The target was coronamic acid synthetase from Pseudomonadota, or possibly one domain of it. Its site combined a stretch of strand surface with the neighbouring helices and loops, and the binder was a helical minibinder of 93 residues.

Target sequence: MTEQVFRSIDHVAYATRDAARAAAFYEALGFEKIVDAQPIEAFGVHITKLRSPVGEIVELVEPFRDNSVVSRLLLDVEACLYHVAFRVDDMTLAGQALRAQGALTITEPMDIPYPATPAHRTMKASHMYHPSIGLFEITG

Starting binder: SEEEEELARLRRKLKRLIRAREEALEEARERREEAANSDDEEARREAREEEAKIELQLQILKNLLRYVETRKAGDDVLQAARFIFDYVRFFVA

This is the structural model for those sequences.
Amino acid sequence: MTEQVFRSIDHVAYATRDAARAAAFYEALGFEKIVDAQPIEAFGVHITKLRSPVGEIVELVEPFRDNSVVSRLLLDVEACLYHVAFRVDDMTLAGQALRAQGALTITEPMDIPYPATPAHRTMKASHMYHPSIGLFEITG
Amino acid sequence: SEEEEELARLRRKLKRLIRAREEALEEARERREEAANSDDEEARREAREEEAKIELQLQILKNLLRYVETRKAGDDVLQAARFIFDYVRFFVA
Repeated sequence: MTEQVFRSIDHVAYATRDAARAAAFYEALGFEKIVDAQPIEAFGVHITKLRSPVGEIVELVEPFRDNSVVSRLLLDVEACLYHVAFRVDDMTLAGQALRAQGALTITEPMDIPYPATPAHRTMKASHMYHPSIGLFEITG
Repeated sequence: SEEEEELARLRRKLKRLIRAREEALEEARERREEAANSDDEEARREAREEEAKIELQLQILKNLLRYVETRKAGDDVLQAARFIFDYVRFFVA
């Protein structure tokens, strides 16, 4: 009875102490930077996104303060995998379906602040947890 | 059982943490309102940021409490609680 909740993987996120250096590595592989160090103040991080030639997105999450959502992950390493984000059509229905499958909503859907650009399509993000896979995100 | 006792202790802990965050949020909102009357743009921004951080922490704790209160099996709940406490630990200053 599973409804079609997921459309695609939207991005893979890495935590990193140095997003500029990590971004340069991905640019050398042919990725193009599409978001450059966007601050998310509540999370204490800058978000950098890079897109591959075929449209796949890598997200680099860099703390700008000691008490960020990724600071614990980076205590002993310079970078690590952080989470996978799944693209969904309806954040409310997806959240409900995932909670019915045993997932925990960590943060409710929230708009991610973007710089003032003409091509705004507000997308919401919600961090979730499932004991079988750990932290993940849904976005739509 | 022992598992049920652990869950009960977790619920009480969560309720205490939530009350503390609710008090902190009230104080942060007062500081934001006070800063809104200020000419200091940095002070206004910092107050809004602090309020938003506490709102997020409170939201996360309330979501965990709801999860604890609605789950039938305890092992996954205790694992989730450990994950969430690590997740929010770096928010609490």

On the target, the strands presented L104, I106, T107, Y129 and L135, along with backbone groups available for hydrogen bonding. One helical segment added E41, A42 and F43, and a stretch of loop and helix added V69, S71, R72 and L75. The binder met this surface with its second and third helices.

All structures and outcomes here were computational estimates, judged by predicted interface scores, and none was measured. Each design added several swaps to the incumbent, meaning the best design so far, and those swaps were kept only if the design was superior. The starting binder was the first incumbent.

The first design, L56M/A80M/F83S, was inferior by the score. In helix 2, M56 still lay against the target's F43 and T107 but exchanged A42 for M110. In helix 3, M80 added contacts with the target's L104 and P131. However, the binder's F83 had rested on target residues Y129 and L135, and serine only grazed Y129. Losing that ring may have outweighed the reach of the methionines.

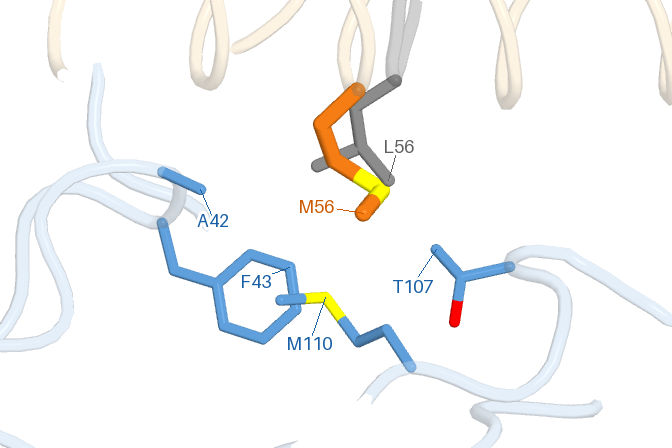
L56M is shown beside target residues A42, F43, T107 and M110, with the old side chain gray, the new one orange and the target blue. Throughout, dashed lines are the polar contacts of just the one model drawn; only those that persist from model to model count as bonds in the text.

With I60R/N63A/L64D, the design was far inferior by the score. It could not be placed reliably on the target, so only the old contacts offered clues. The binder's I60 had sat against the target's I106 and T107, its N63 had hydrogen-bonded to the backbone of T105 and I106, and its L64 had brushed L104. Putting charges beside a largely nonpolar strand while removing the amide plausibly unseated helix 2.

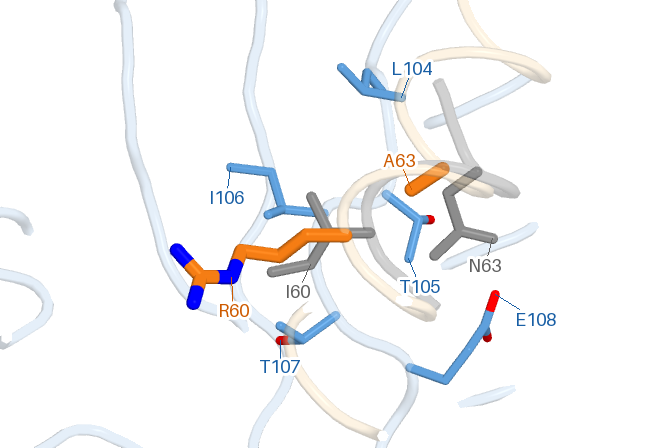
I60R and N63A are shown near target residues L104 to E108, with the variant laid onto the earlier design's pose.

Q79F/Y87F/F90V, all in helix 3, scored as far inferior to the incumbent. F79 could not make the glutamine's hydrogen bonds to the target's Y129 and the backbone of P131. F87 touched a broad patch of the target but lacked the hydroxyl that had bonded to H127. V90 met target residues N67 to V69 and no longer reached S71, R72 or L75. The new nonpolar contacts apparently did not repay these losses.

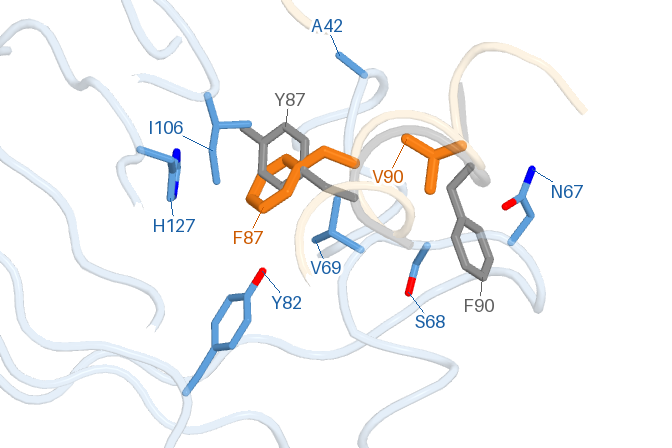
Y87F and F90V are shown near target residues N67, V69, I106 and H127, with the old binder laid onto the new pose.

Next came N63Q/F83L, which was far inferior by the score. No dependable bound arrangement emerged. Both swaps looked conservative, but glutamine carries its amide one carbon farther out, and leucine lacks a flat aromatic face. The fit to the target's strand backbone, to its Y129 and L135, or to both may have depended on exact shape.

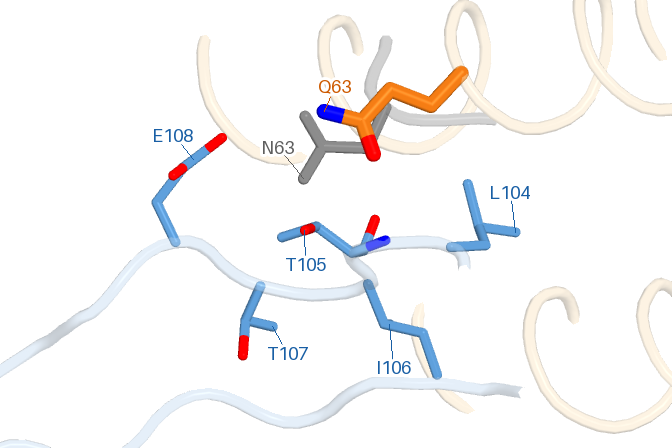
N63Q is shown alongside target residues L104 to E108.

The pairing N63Q/F90L proved inferior by the score. Q63 hydrogen-bonded to the target's E108 in place of the backbone of T105 and I106, suggesting that the longer side chain overshot the original partners. L90 kept only the target's R72, whereas phenylalanine had also covered N67, S71 and L75.

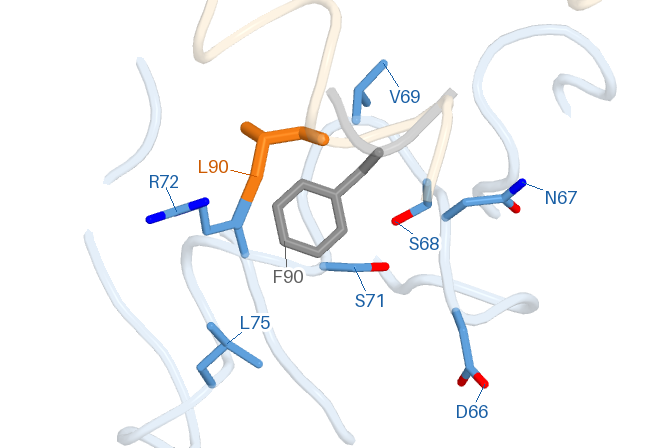
F90L is shown with target residues including N67, S71, R72 and L75.

The score rated I84M/F90A/F91R inferior. M84 preserved contact with the target's L104 and I106. R91 still lay on the target's F43 and V69, though it brought a charge to those nonpolar residues. A90 hardly reached the target, and the salt bridge between binder D86 and target R72 disappeared. A looser hold around that arginine was one likely cost.

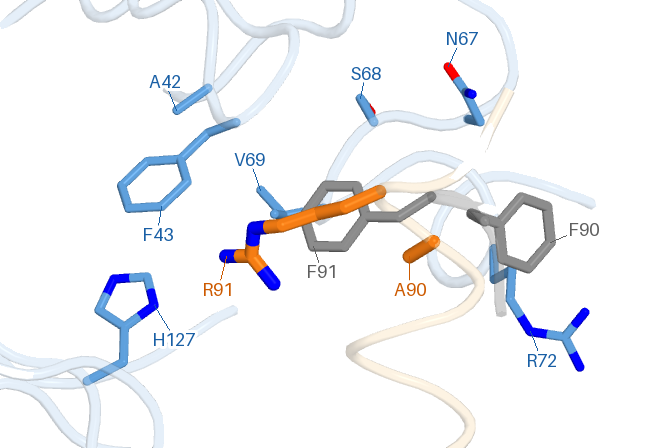
F91R and F90A are shown among target residues including F43, N67, V69 and R72.

Q59F/D86E gave a design far inferior by the score. E86 maintained the salt bridge to the target's R72. F59 still leaned on the target's E108, but its ring could not hydrogen-bond to the backbone there. Along helix 2, L56 lost target F43, I60 lost target T107, and N63 lost its bond to target I106. The bulky ring may have disturbed the seating of the helix, although its effect was not isolated.

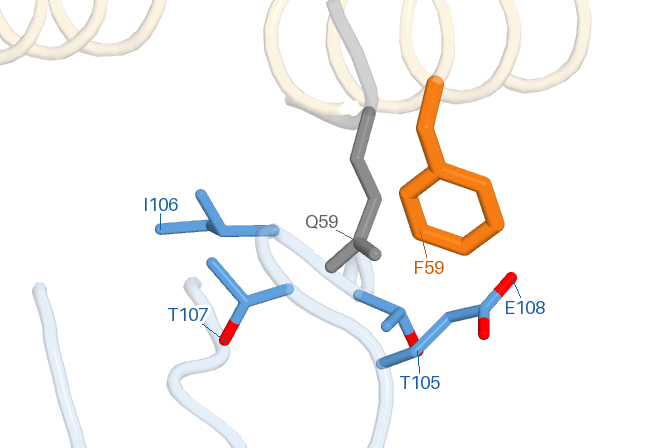
Q59F is shown next to target residues T105 to E108.

F83K/F91L was inferior to the incumbent by the score. K83 retained the target's Y129 but not L135, and L91 retained the target's V69 but not F43. The binder's D76 also left target P131, and its Q79 lost the hydrogen bond to target Y129. Neither replacement seemed to cover the nonpolar surface as fully as the original ring.

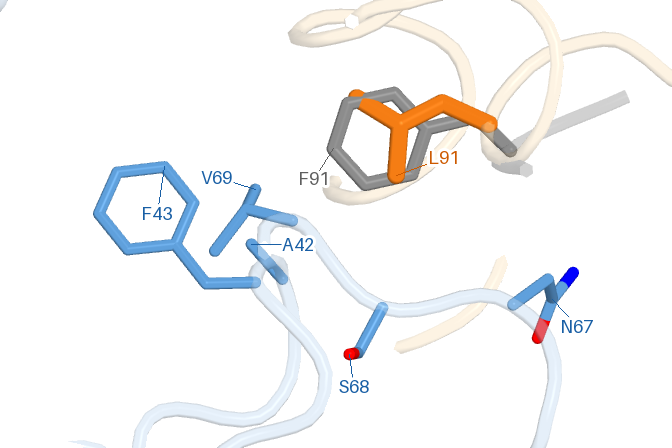
F91L is shown with target residues A42, F43 and N67 to V69.

For N63S/F83Y, the score indicated an inferior design. S63 only skimmed the target's strand, presumably being too short to make the asparagine's backbone hydrogen bonds. Y83 met the target's Y129 without L135 in this model. The binder's L56 and Q59 also lost packing against target T107 and E108, respectively, so both helices were affected and the blame could not be divided.

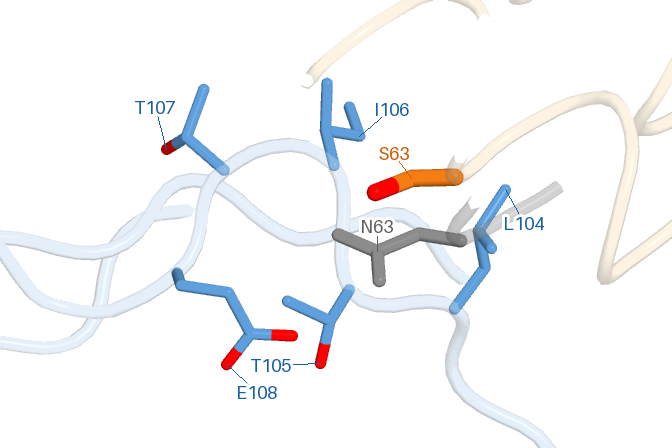
N63S is shown opposite target residues L104 to E108.

The design carrying R71L/R89Y/F91S was inferior by the score. Y89 removed a positive charge near the target's R72 and settled against its S71, R72 and L75, which looked chemically favorable. Yet neither S91 nor the loop residue L71 held a lasting target contact, and binder residues D76, A80 and I84 each lost a partner. Those losses along helix 3 may have masked a local gain.

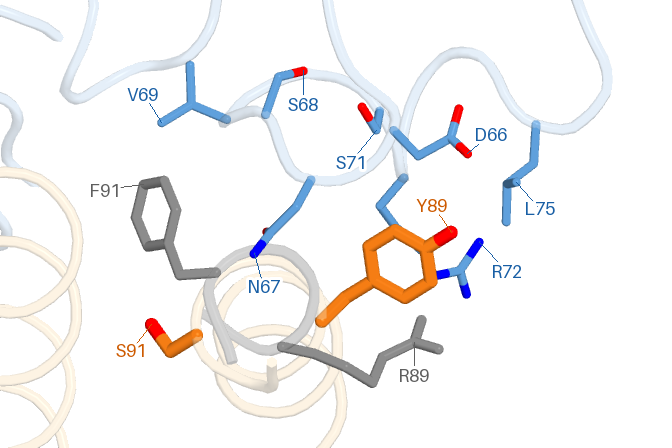
F91S and R89Y are shown with target residues including V69, S71, R72 and L75.

L56R/Q59E/F83V came out far inferior by the score. R56 abandoned the patch that leucine had occupied on the target's A42, F43 and T107. E59 put a negative charge beside the target's E108 and lost the backbone hydrogen bond, while V83 reached target Y129 but not L135. Reduced nonpolar burial and charge repulsion probably both contributed.

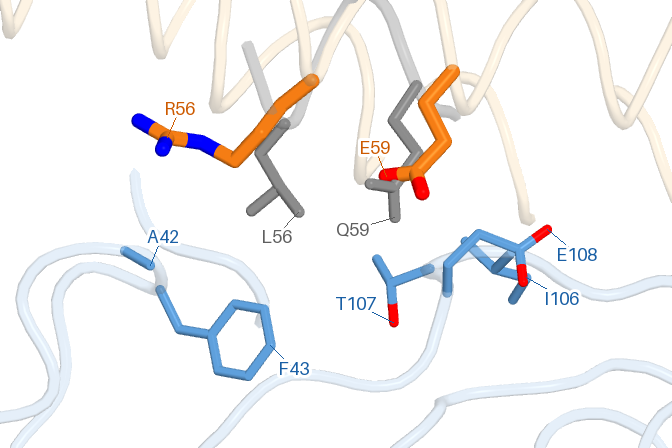
L56R and Q59E are shown near target residues A42, F43 and I106 to E108.

By the score, L56Q/I60L was far inferior. The prediction settled on no trustworthy placement, leaving the new contacts unknown. Glutamine made position 56 polar where it had faced the target's A42 and F43, and leucine moved the branch point of the side chain that had fitted target I106 and T107. Either change could have mattered.

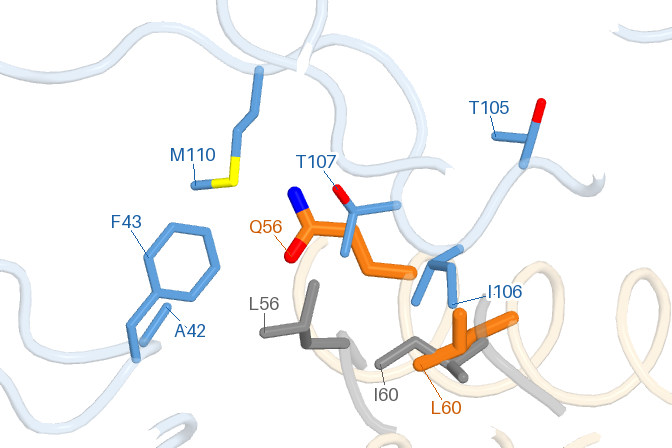
I60L and L56Q are shown with target residues including A42, F43, I106 and T107.

E49S/Y67F/A80S was superior by the score and became the incumbent. The binder's E49, in helix 2, had sat close to the target's E41, and serine replaced that pairing of like charges with a hydrogen bond. F67 stayed on the target's L104 while giving up a hydrogen bond to the backbone of G102, and S80 stayed on target Y129. Elsewhere, binder K53 and Y87 gained target R65 and L73, respectively, and binder Q79 lost its bond to Y129. Relief of repulsion was the simplest explanation, but no swap was tested alone.

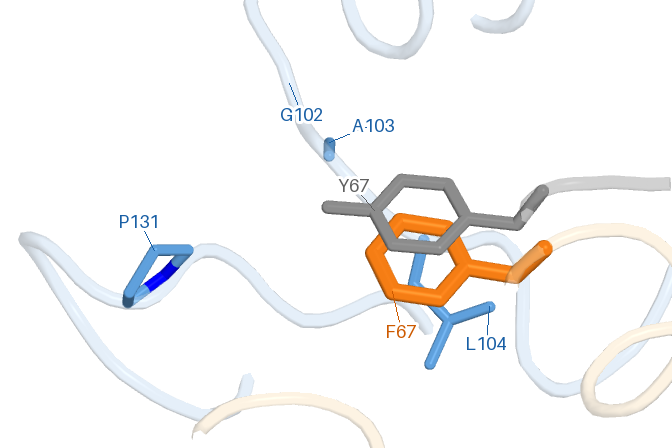
Y67F is shown beside target residues G102, A103, L104 and P131.

Built on this new incumbent, Q57L/L64Y/F91L was far inferior by the score. L57 lost a marginal contact with the target's N67, and Y64 merely brushed target L104, as leucine had. In the incumbent, F91 lay on the target's S68 and V69, and L91 did likewise. The binder's Y87 lost packing against target L73 and Y82, but these modest changes did not explain so large a drop.

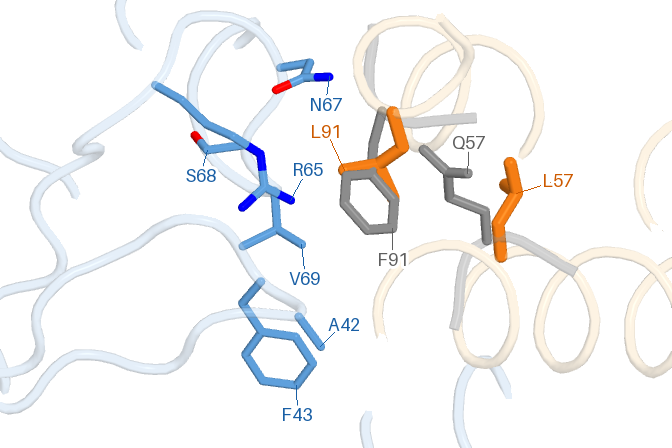
F91L and Q57L are shown with target residues including R65, N67, S68 and V69.

F90D/F91M scored as inferior to the incumbent. M91 kept the target's S68 and V69 and added a backbone hydrogen bond with N67. D90 formed a salt bridge with target R72, but the binder's D86 lost its own. The design thus traded one ion pair for another while surrendering the ring that had covered the target's S71, R72 and L75, probably a poor exchange.

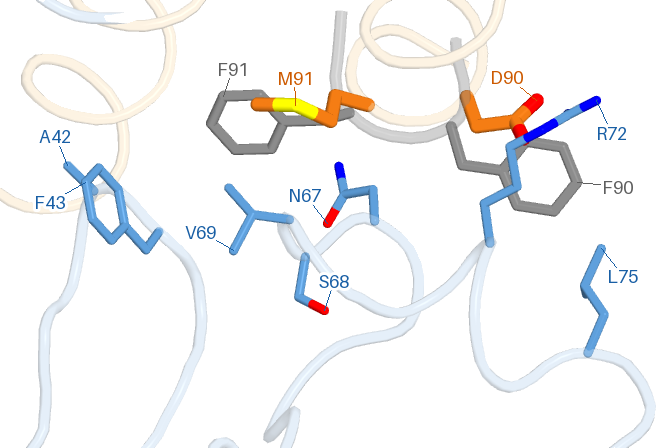
F91M and F90D are shown near target residues including N67, V69, R72 and L75.

F83Y/F91M was superior by the score, and both swaps were kept. Y83 rested on the target's Y129 and L135, and M91 on its S68 and V69, just as the phenylalanines had. Binder Q79 gained packing on target P131, while binder Y87 lost its contacts with target L73 and Y82, so the contacts gave no clear reason for the gain. Each swap had appeared earlier in an inferior design, which cast suspicion on their former partners, N63S and F90D, without proving either responsible.

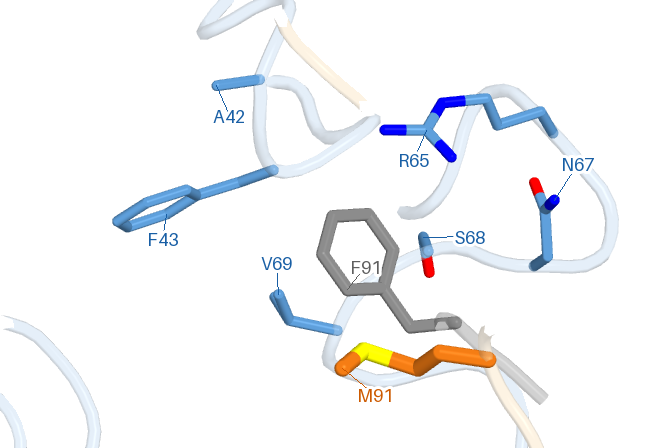
F91M is shown with target residues including F43, N67, S68 and V69.

The best design overall therefore carried E49S/Y67F/A80S/F83Y/F91M. It was superior to the starting binder by the score, and its interface was predicted with confidence.

Final binder: SEEEEELARLRRKLKRLIRAREEALEEARERREEAANSDDEEARREARSEEAKIELQLQILKNLLRFVETRKAGDDVLQSARYIFDYVRFMVA

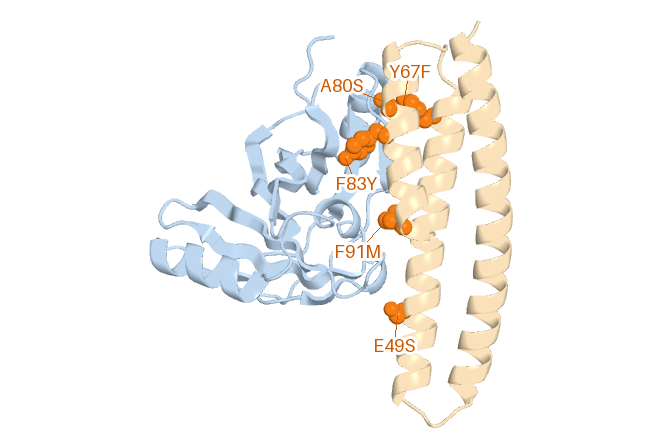
The whole final complex is shown with the target pale blue, the binder pale orange and the side chains that differ from the start as orange spheres.

Because the swaps came in groups, the preferences at single positions remained inferences. On binder helix 2, the predictions favored the aliphatic L56 and I60 against the target's A42, F43, I106 and T107, and the amides Q59 and N63 at their original lengths for bonding to the target's backbone. They also favored a small neutral residue at binder position 49, opposite target E41, and accepted a ring without a hydroxyl at 67, over target L104.

On binder helix 3, the predictions favored an aromatic residue at 83 spanning target Y129 and L135, phenylalanine at 90 over target S71, R72 and L75, and methionine or phenylalanine at 91 against target V69. The best design also retained the nonpolar I84, the hydrogen-bonding Q79 and Y87, and D86 as the partner for target R72. The predictions disfavored designs with polar or charged residues at binder positions 56 and 60, an acid facing target E108, any of the tested replacements for N63, or the loss of the ring at 83 or 90.